Interviewer: How does a binder cover a surface where aromatic rings and aliphatic side chains lie between charged groups? That is the problem posed by this site on a DUF2093 domain-containing protein from Hyphomicrobiales.

The target sequence is: MIKFSDIGSTEKQAKIKYLDGEFEIIKDGQYVLCAVSGNKISLNDLKYWSVERQEAYDSAHLALIQHRKNI

The starting minibinder, 87 residues long, is: SIEAILAQIREQVKGLSPSHRQFVNAVEEMANQGTFTEVTFEDLFDFYIGPKKGESEAMRRRKKRVKKKLRKLAKRLVAAVEAAKNQ

This is the structural model for those sequences.
Amino acid sequence: MIKFSDIGSTEKQAKIKYLDGEFEIIKDGQYVLCAVSGNKISLNDLKYWSVERQEAYDSAHLALIQHRKNI
Amino acid sequence: SIEAILAQIREQVKGLSPSHRQFVNAVEEMANQGTFTEVTFEDLFDFYIGPKKGESEAMRRRKKRVKKKLRKLAKRLVAAVEAAKNQ
Repeated sequence: MIKFSDIGSTEKQAKIKYLDGEFEIIKDGQYVLCAVSGNKISLNDLKYWSVERQEAYDSAHLALIQHRKNI
Repeated sequence: SIEAILAQIREQVKGLSPSHRQFVNAVEEMANQGTFTEVTFEDLFDFYIGPKKGESEAMRRRKKRVKKKLRKLAKRLVAAVEAAKNQ
């Protein structure tokens, strides 16, 4: 649950299927949540994700943290 | 310069993986933040570029050769990042 960040906006959370080097929009929306920070990531700014975990990340550093957990 | 080294890294990884752009983006971001290291290079390469299930032996060998070349570039990038911190 998003507490008080952006719940009142007209934006909707997208549902995304993450693939190798690309992603598919399952349900339309303007953002996804970073699995580590909980921050919104605009689809236009979505750069980092894991296919295996089906997670998005809002920075290279946070993505690497999650990658290292599975190794 | 950081930009010149990044350009060389970008050229070396083209065609190795659909996610090569994510790899380069991560390297550039960490270099600009001053957090890039040889260890982060190894992990980033393995995560975004590394061997994929079902790949040909030729592609796996190509990735190993490119990774060796990139280790030299990664050392230069680490040095350039450290030099920028000491201005």

Designer: The binder's second helix lies against target Tyr48, Trp49 and Ala60, its third meets target Leu64, His67 and Arg68, and a loop reaches target Asp20. All structures and binding outcomes here are computed predictions, not measurements. Each candidate is made from the working design, the best so far, and compared with it.

Interviewer: What happens with binder glutamate 29 to tryptophan and aspartate 43 to threonine?

Designer: Computed binding goes down sharply. Glu29 hydrogen-bonds to target Tyr48 and the backbone of Ala60, while Asp43 forms a salt bridge with target Arg68. With both carboxylates gone, the binder has no reliable placement, and the blame cannot be divided.

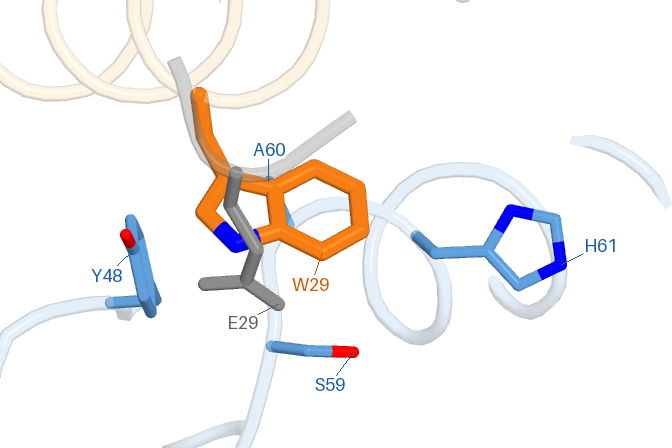
Glutamate 29 to tryptophan, with the old side chain gray, the new one orange, and target Tyr48, Ala60 and His61 blue. Throughout, dashed lines are the polar contacts of just the one model drawn; the text follows the consensus of the predictions, so the two can differ.

Interviewer: And proline 18 to glutamine, glutamate 29 to tyrosine and valine 39 to tyrosine?

Designer: This is predicted to weaken binding greatly. Originally Pro18 rests against target Asp20 and Val39 grazes target Arg68. Losing Glu29's hydrogen bonds may matter, but the new complex is too uncertain to interpret.

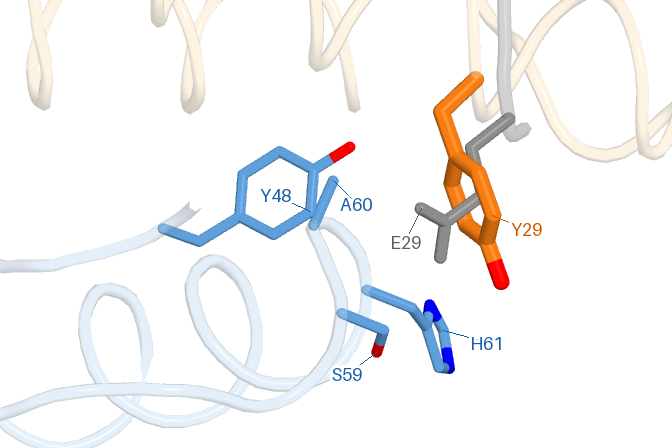
Glutamate 29 to tyrosine, beside target Tyr48, Ala60 and His61.

Interviewer: What about glutamine 22 to valine, valine 39 to isoleucine and phenylalanine 47 to tyrosine?

Designer: The modelled interaction gets much weaker. Gln22 hydrogen-bonds to the backbone of target Lys47 and lies against Trp49, whereas valine meets target Tyr48 instead. Tyr47 keeps phenylalanine's contact with target His67 but loses Ser50, and position 39 stays peripheral. Which loss matters is unclear.

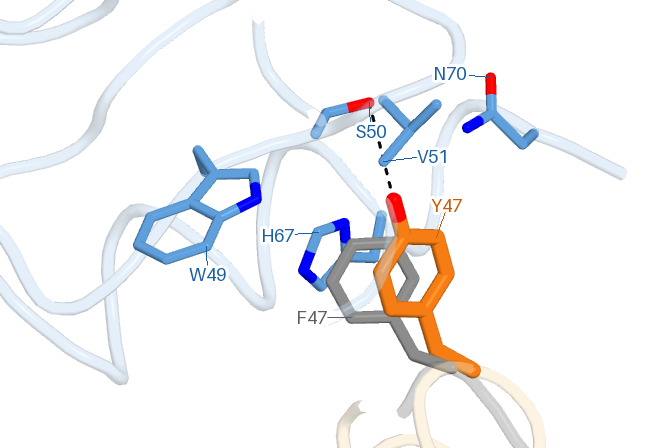
Phenylalanine 47 to tyrosine, near target Trp49, Ser50 and His67.

Interviewer: Suppose the binder takes valine 39 to glutamate, phenylalanine 47 to leucine and tyrosine 48 to tryptophan?

Designer: That is expected to enhance affinity, and it becomes the working design. The binder's old tyrosine only brushes target Tyr48 and Ala63. Tryptophan, with its larger ring system and NH donor, settles against both and hydrogen-bonds to the backbone of target Trp49. Leu47 trades target Ser50 for Ala63 while keeping His67, and Glu39 hardly reaches target Arg68. A closer fit at 47 and 48 is a plausible cause, though no substitution is isolated.

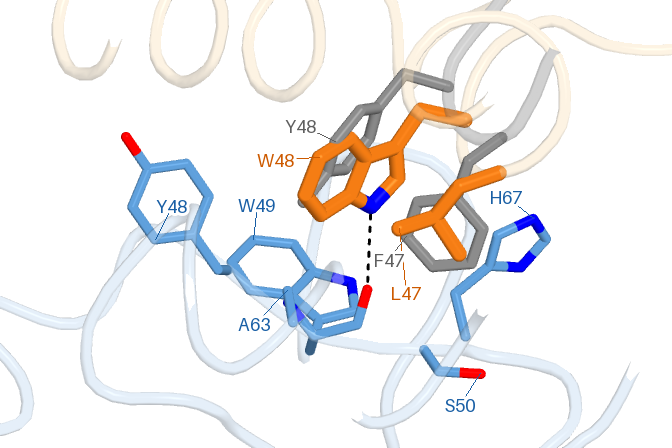
Phenylalanine 47 to leucine and tyrosine 48 to tryptophan, with target Tyr48, Trp49, Ala63 and His67.

Interviewer: From there, what do leucine 47 to tyrosine and tryptophan 48 to leucine do?

Designer: They are predicted to weaken binding severely. Tyr47 keeps leucine's contacts and takes over the bond to target Trp49's backbone, but Leu48 makes no lasting contact, and binder Ala26 loses its backbone hydrogen bond to target Tyr48. The bond to Trp49 apparently cannot make up for the missing indole.

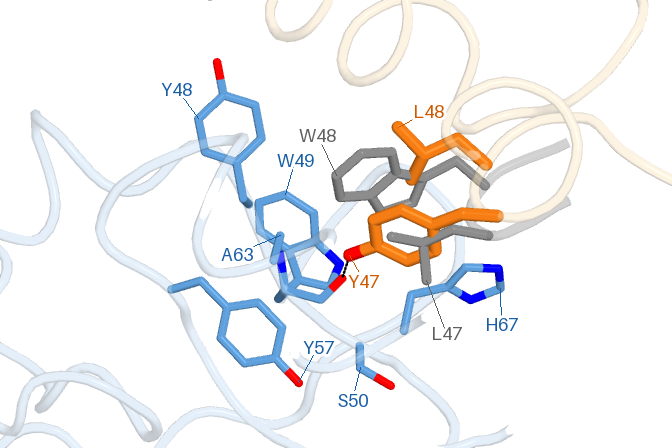
Leucine 47 to tyrosine and tryptophan 48 to leucine, with target Tyr48, Trp49, Ala63 and His67.

Interviewer: How about arginine 21 to tyrosine with alanine 26 to tyrosine?

Designer: Computed binding goes far down, and no dependable complex emerges. Arg21 only skims target Gly21, but Ala26 sits directly against target Tyr48, so there may be no room for a ring at 26.

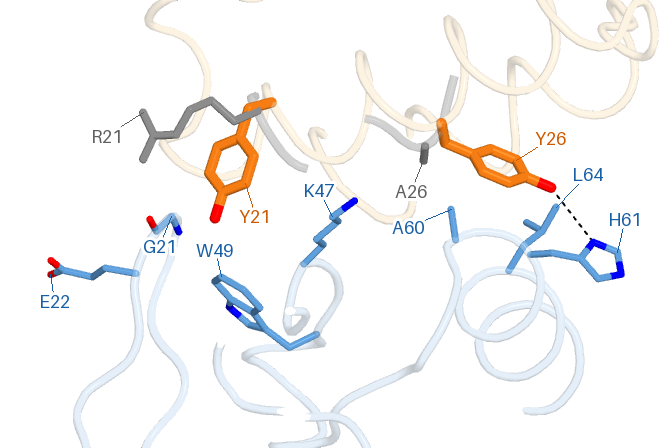
Alanine 26 to tyrosine and arginine 21 to tyrosine, among target Gly21, Trp49, Ala60 and Leu64.

Interviewer: And glutamine 22 to leucine, glutamate 29 to tyrosine and tryptophan 48 to phenylalanine?

Designer: These are expected to reduce affinity substantially. All three positions lose their hydrogen bonds. Leu22 still meets target Trp49, but Tyr29 scarcely reaches target Tyr48 and Ala60, and Phe48 keeps target Tyr48 without Ala63. Binder Ala26 also leaves that tyrosine, suggesting a generally looser fit around it.

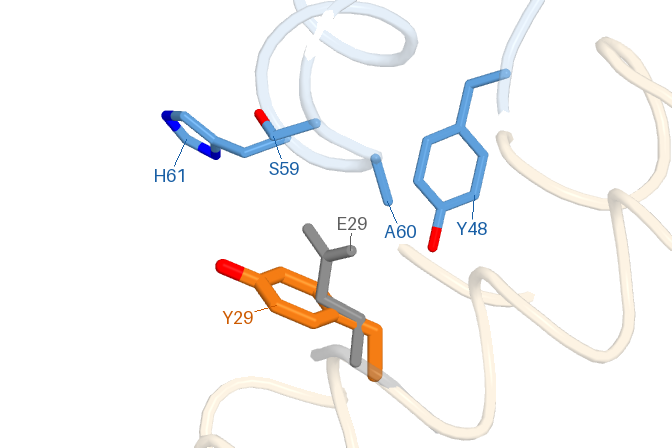
Glutamate 29 to tyrosine, with target Tyr48, Ser59 and Ala60.

Interviewer: What comes of glutamine 22 to isoleucine and glutamate 29 to leucine?

Designer: A much weaker modelled interaction. Ile22 contacts target Tyr48 and Trp49 but gives up the bond to Lys47. Leu29 has no polar group for target Tyr48, and binder Asn25 and Ala26 lose their backbone bonds to it too. Glu29 may help hold this helix in position.

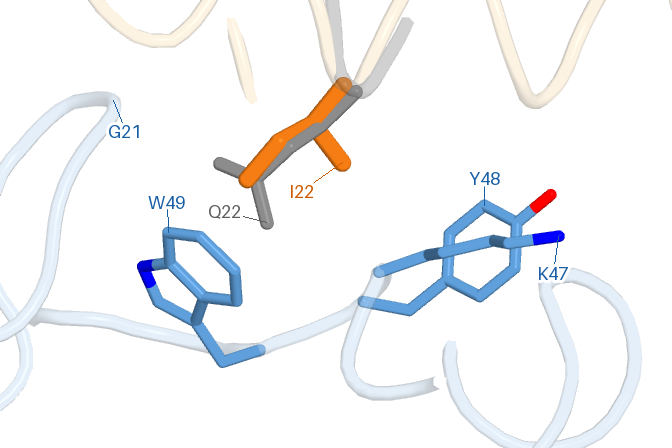
Glutamine 22 to isoleucine, beside target Lys47, Tyr48 and Trp49.

Interviewer: What of glutamate 29 to valine and aspartate 43 to alanine?

Designer: Computed binding goes down steeply. Val29 just grazes target Tyr48, and Ala43 loses the salt bridge and close contact with target Leu64, His67 and Arg68. The backbone bonds from binder 25 and 26 disappear as well. New links, including binder Thr35 to target His61 and binder Lys52 to target Asp20, evidently do not compensate.

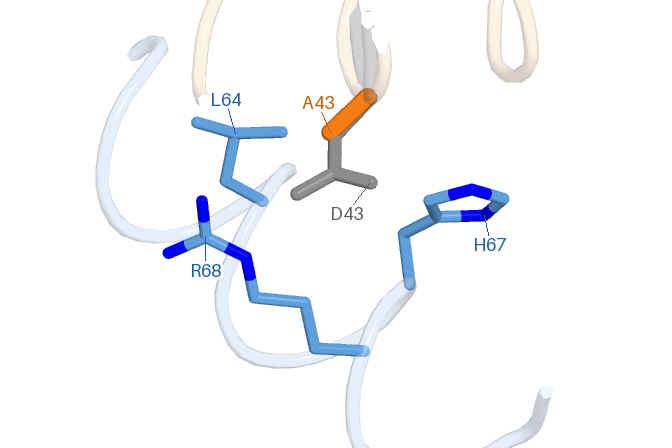
Aspartate 43 to alanine, facing target Leu64, His67 and Arg68.

Interviewer: And glutamine 22 to tyrosine with glutamate 39 to aspartate?

Designer: This candidate is predicted to weaken binding greatly, and its placement is uncertain. Position 39 keeps its charge and has little target contact to lose, so I suspect the ring at 22 fits poorly beside target Lys47 and Trp49.

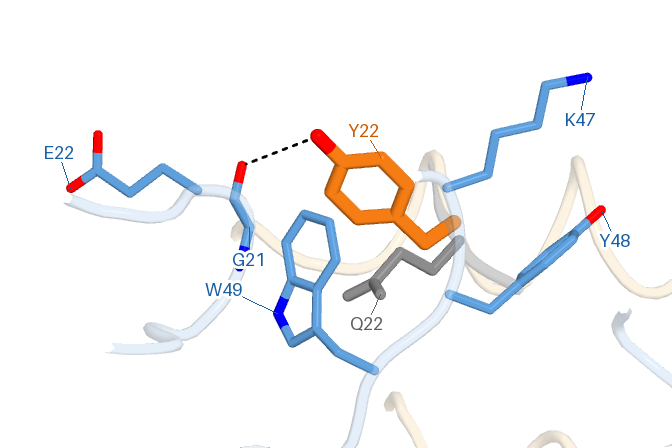
Glutamine 22 to tyrosine, near target Lys47, Tyr48 and Trp49.

Interviewer: What about serine 19 to alanine and methionine 30 to phenylalanine?

Designer: The modelled interaction gets stronger, so both enter the working design. Met30 touches target Ala60 and Leu64, and Phe30 spans His61 as well. Ala19 gives up serine's hydrogen bond to the backbone of target Gly21, and binder Thr40 leaves target Leu64. The ring's broader coverage may outweigh those losses, but the credit belongs to the pair.

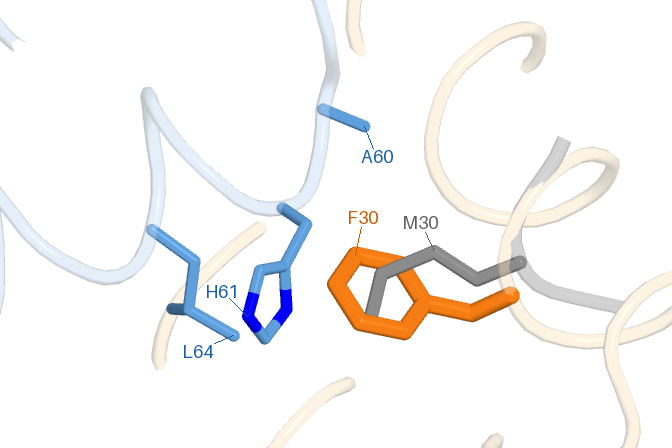
Methionine 30 to phenylalanine, against target Ala60, His61 and Leu64.

Interviewer: How do proline 18 to alanine, lysine 52 to glycine and glycine 54 to lysine fare?

Designer: Computed binding goes down. Ala18 still meets target Asp20, Gly52 loses only a faint touch on it, and position 54 has no stable contact either way. The contacts do not explain this, although exchanging proline and glycine residues can alter loop flexibility.

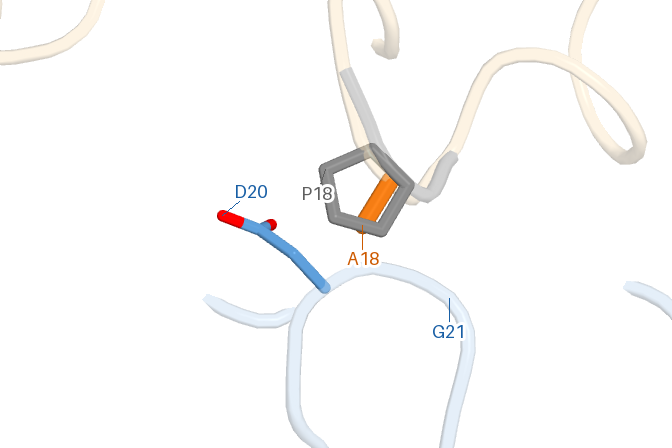
Proline 18 to alanine, beside target Asp20 and Gly21.

Interviewer: And alanine 19 to leucine, asparagine 25 to methionine and phenylalanine 30 to aspartate?

Designer: They are expected to reduce affinity drastically, with no trustworthy arrangement to inspect. Putting a charge where Phe30 covers target Ala60 and Leu64 could be costly, since a carboxylate resists shedding water. The substitutions at 19, near target Gly21, and 25, against target Tyr48, may contribute.

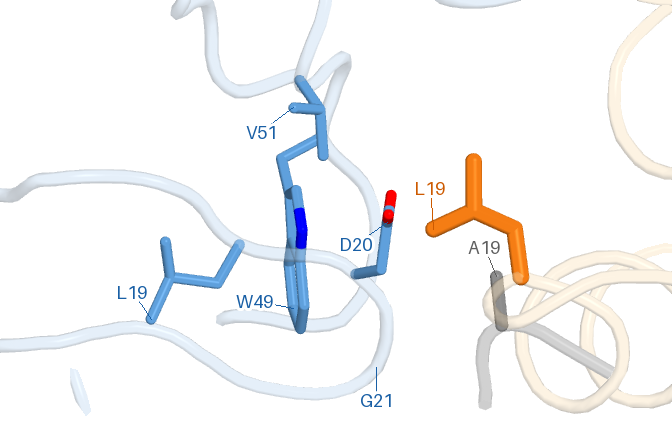
Alanine 19 to leucine, near target Asp20, Gly21 and Trp49.

Interviewer: What follows from alanine 26 to tyrosine and aspartate 43 to leucine?

Designer: The modelled interaction gets far weaker, and the binder cannot be placed reliably. Leucine cannot keep the salt bridge to target Arg68, and tyrosine may crowd the spot where Ala26 now lightly touches target Tyr48 and Ala60. Either could be responsible.

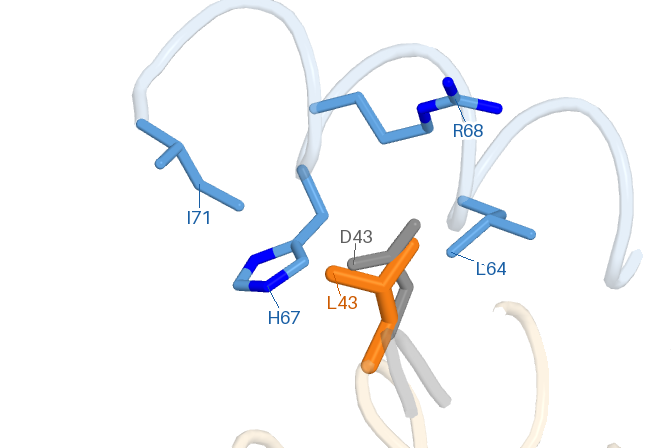
Aspartate 43 to leucine, facing target Leu64, His67 and Arg68.

Interviewer: What about glutamine 22 to alanine and asparagine 25 to alanine?

Designer: Computed binding is essentially unchanged, and the working design stays as it is. Ala25 keeps the contact and hydrogen bond with target Tyr48, since that bond uses the binder's backbone. Ala22 exchanges target Lys47 and Trp49 for Tyr48. Gln22's hydrogen bond thus looks dispensable, so earlier losses probably reflect the replacement's shape or the accompanying substitutions.

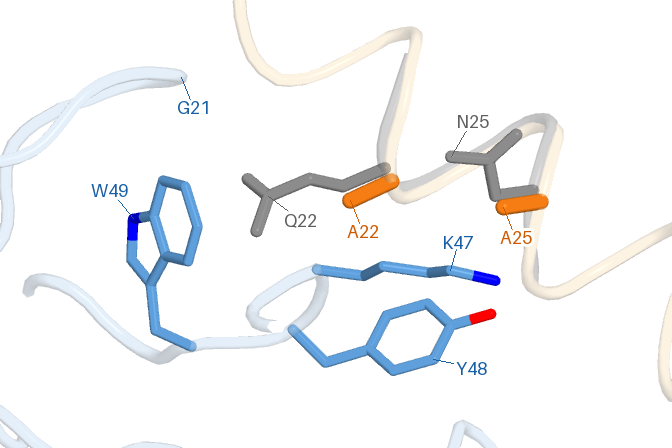
Glutamine 22 to alanine and asparagine 25 to alanine, with target Lys47, Tyr48 and Trp49.

Interviewer: And proline 18 to tyrosine with glutamine 22 to arginine?

Designer: The pair is predicted to weaken binding. Tyr18 keeps the contact with target Asp20. Arg22 lies along target Lys47, Tyr48 and Trp49, bonding to the backbone of Asp20 instead of Lys47. These contacts offer no clear reason for the decline.

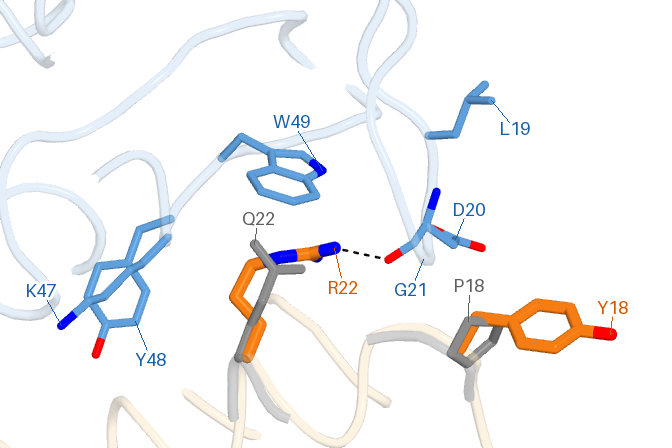
Glutamine 22 to arginine and proline 18 to tyrosine, with target Asp20, Lys47, Tyr48 and Trp49.

Interviewer: What happens with phenylalanine 30 to tyrosine and leucine 47 to lysine?

Designer: Computed binding goes down. Both positions keep their neighbours, Tyr30 adds a hydrogen bond to target His61, and binder Leu44 gains target Leu64. However, binder Asp43 leaves target His67, and Trp48 loses its bond to target Trp49. Lysine's charge may suit this patch poorly, though the new hydroxyl could also carry a cost.

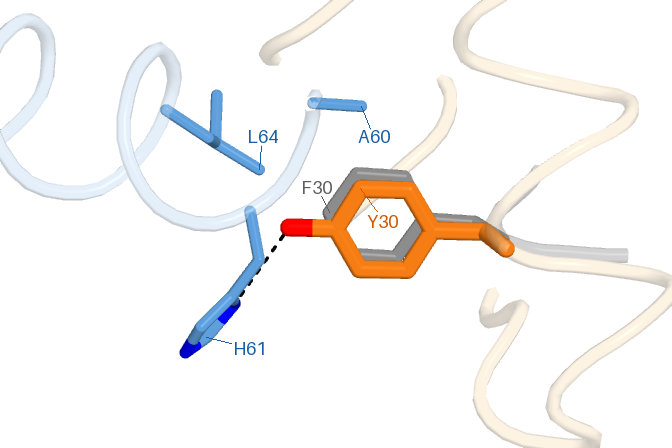
Phenylalanine 30 to tyrosine, against target Ala60, His61 and Leu64.

Interviewer: Which design comes out best overall?

Designer: The one combining serine 19 to alanine, methionine 30 to phenylalanine, valine 39 to glutamate, phenylalanine 47 to leucine and tyrosine 48 to tryptophan. Its interface is confidently modelled, and its predicted binding is far stronger than the starting design's.

Its sequence is: SIEAILAQIREQVKGLSPAHRQFVNAVEEFANQGTFTEETFEDLFDLWIGPKKGESEAMRRRKKRVKKKLRKLAKRLVAAVEAAKNQ

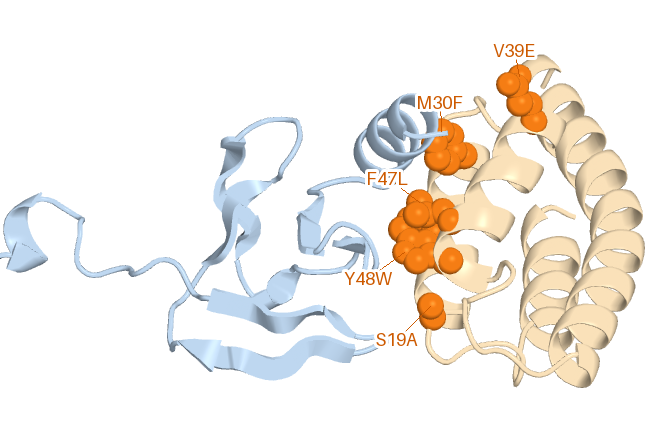
The whole final complex, with the target pale blue, the binder pale orange and side chains that differ from the start as orange spheres.

Interviewer: So what does this target want from a binder?

Designer: The predictions favor a hydrophobic face supported by two carboxylates. The face has tryptophan at 48, covering target Tyr48 and Ala63 while bonding to Trp49's backbone, leucine at 47 against target Ala63 and His67, and phenylalanine at 30 across target Ala60, His61 and Leu64. Glu29 hydrogen-bonds to target Tyr48, and Asp43 pairs with target Arg68. Proline at 18 is worth keeping beside target Asp20, while 22 and 25 tolerate alanine.

Because the substitutions come in groups, each preference is an inference. With that caution, the predictions argue against removing either carboxylate, shrinking 48, putting a large ring at 22 or 26, or adding charge at 30 or 47.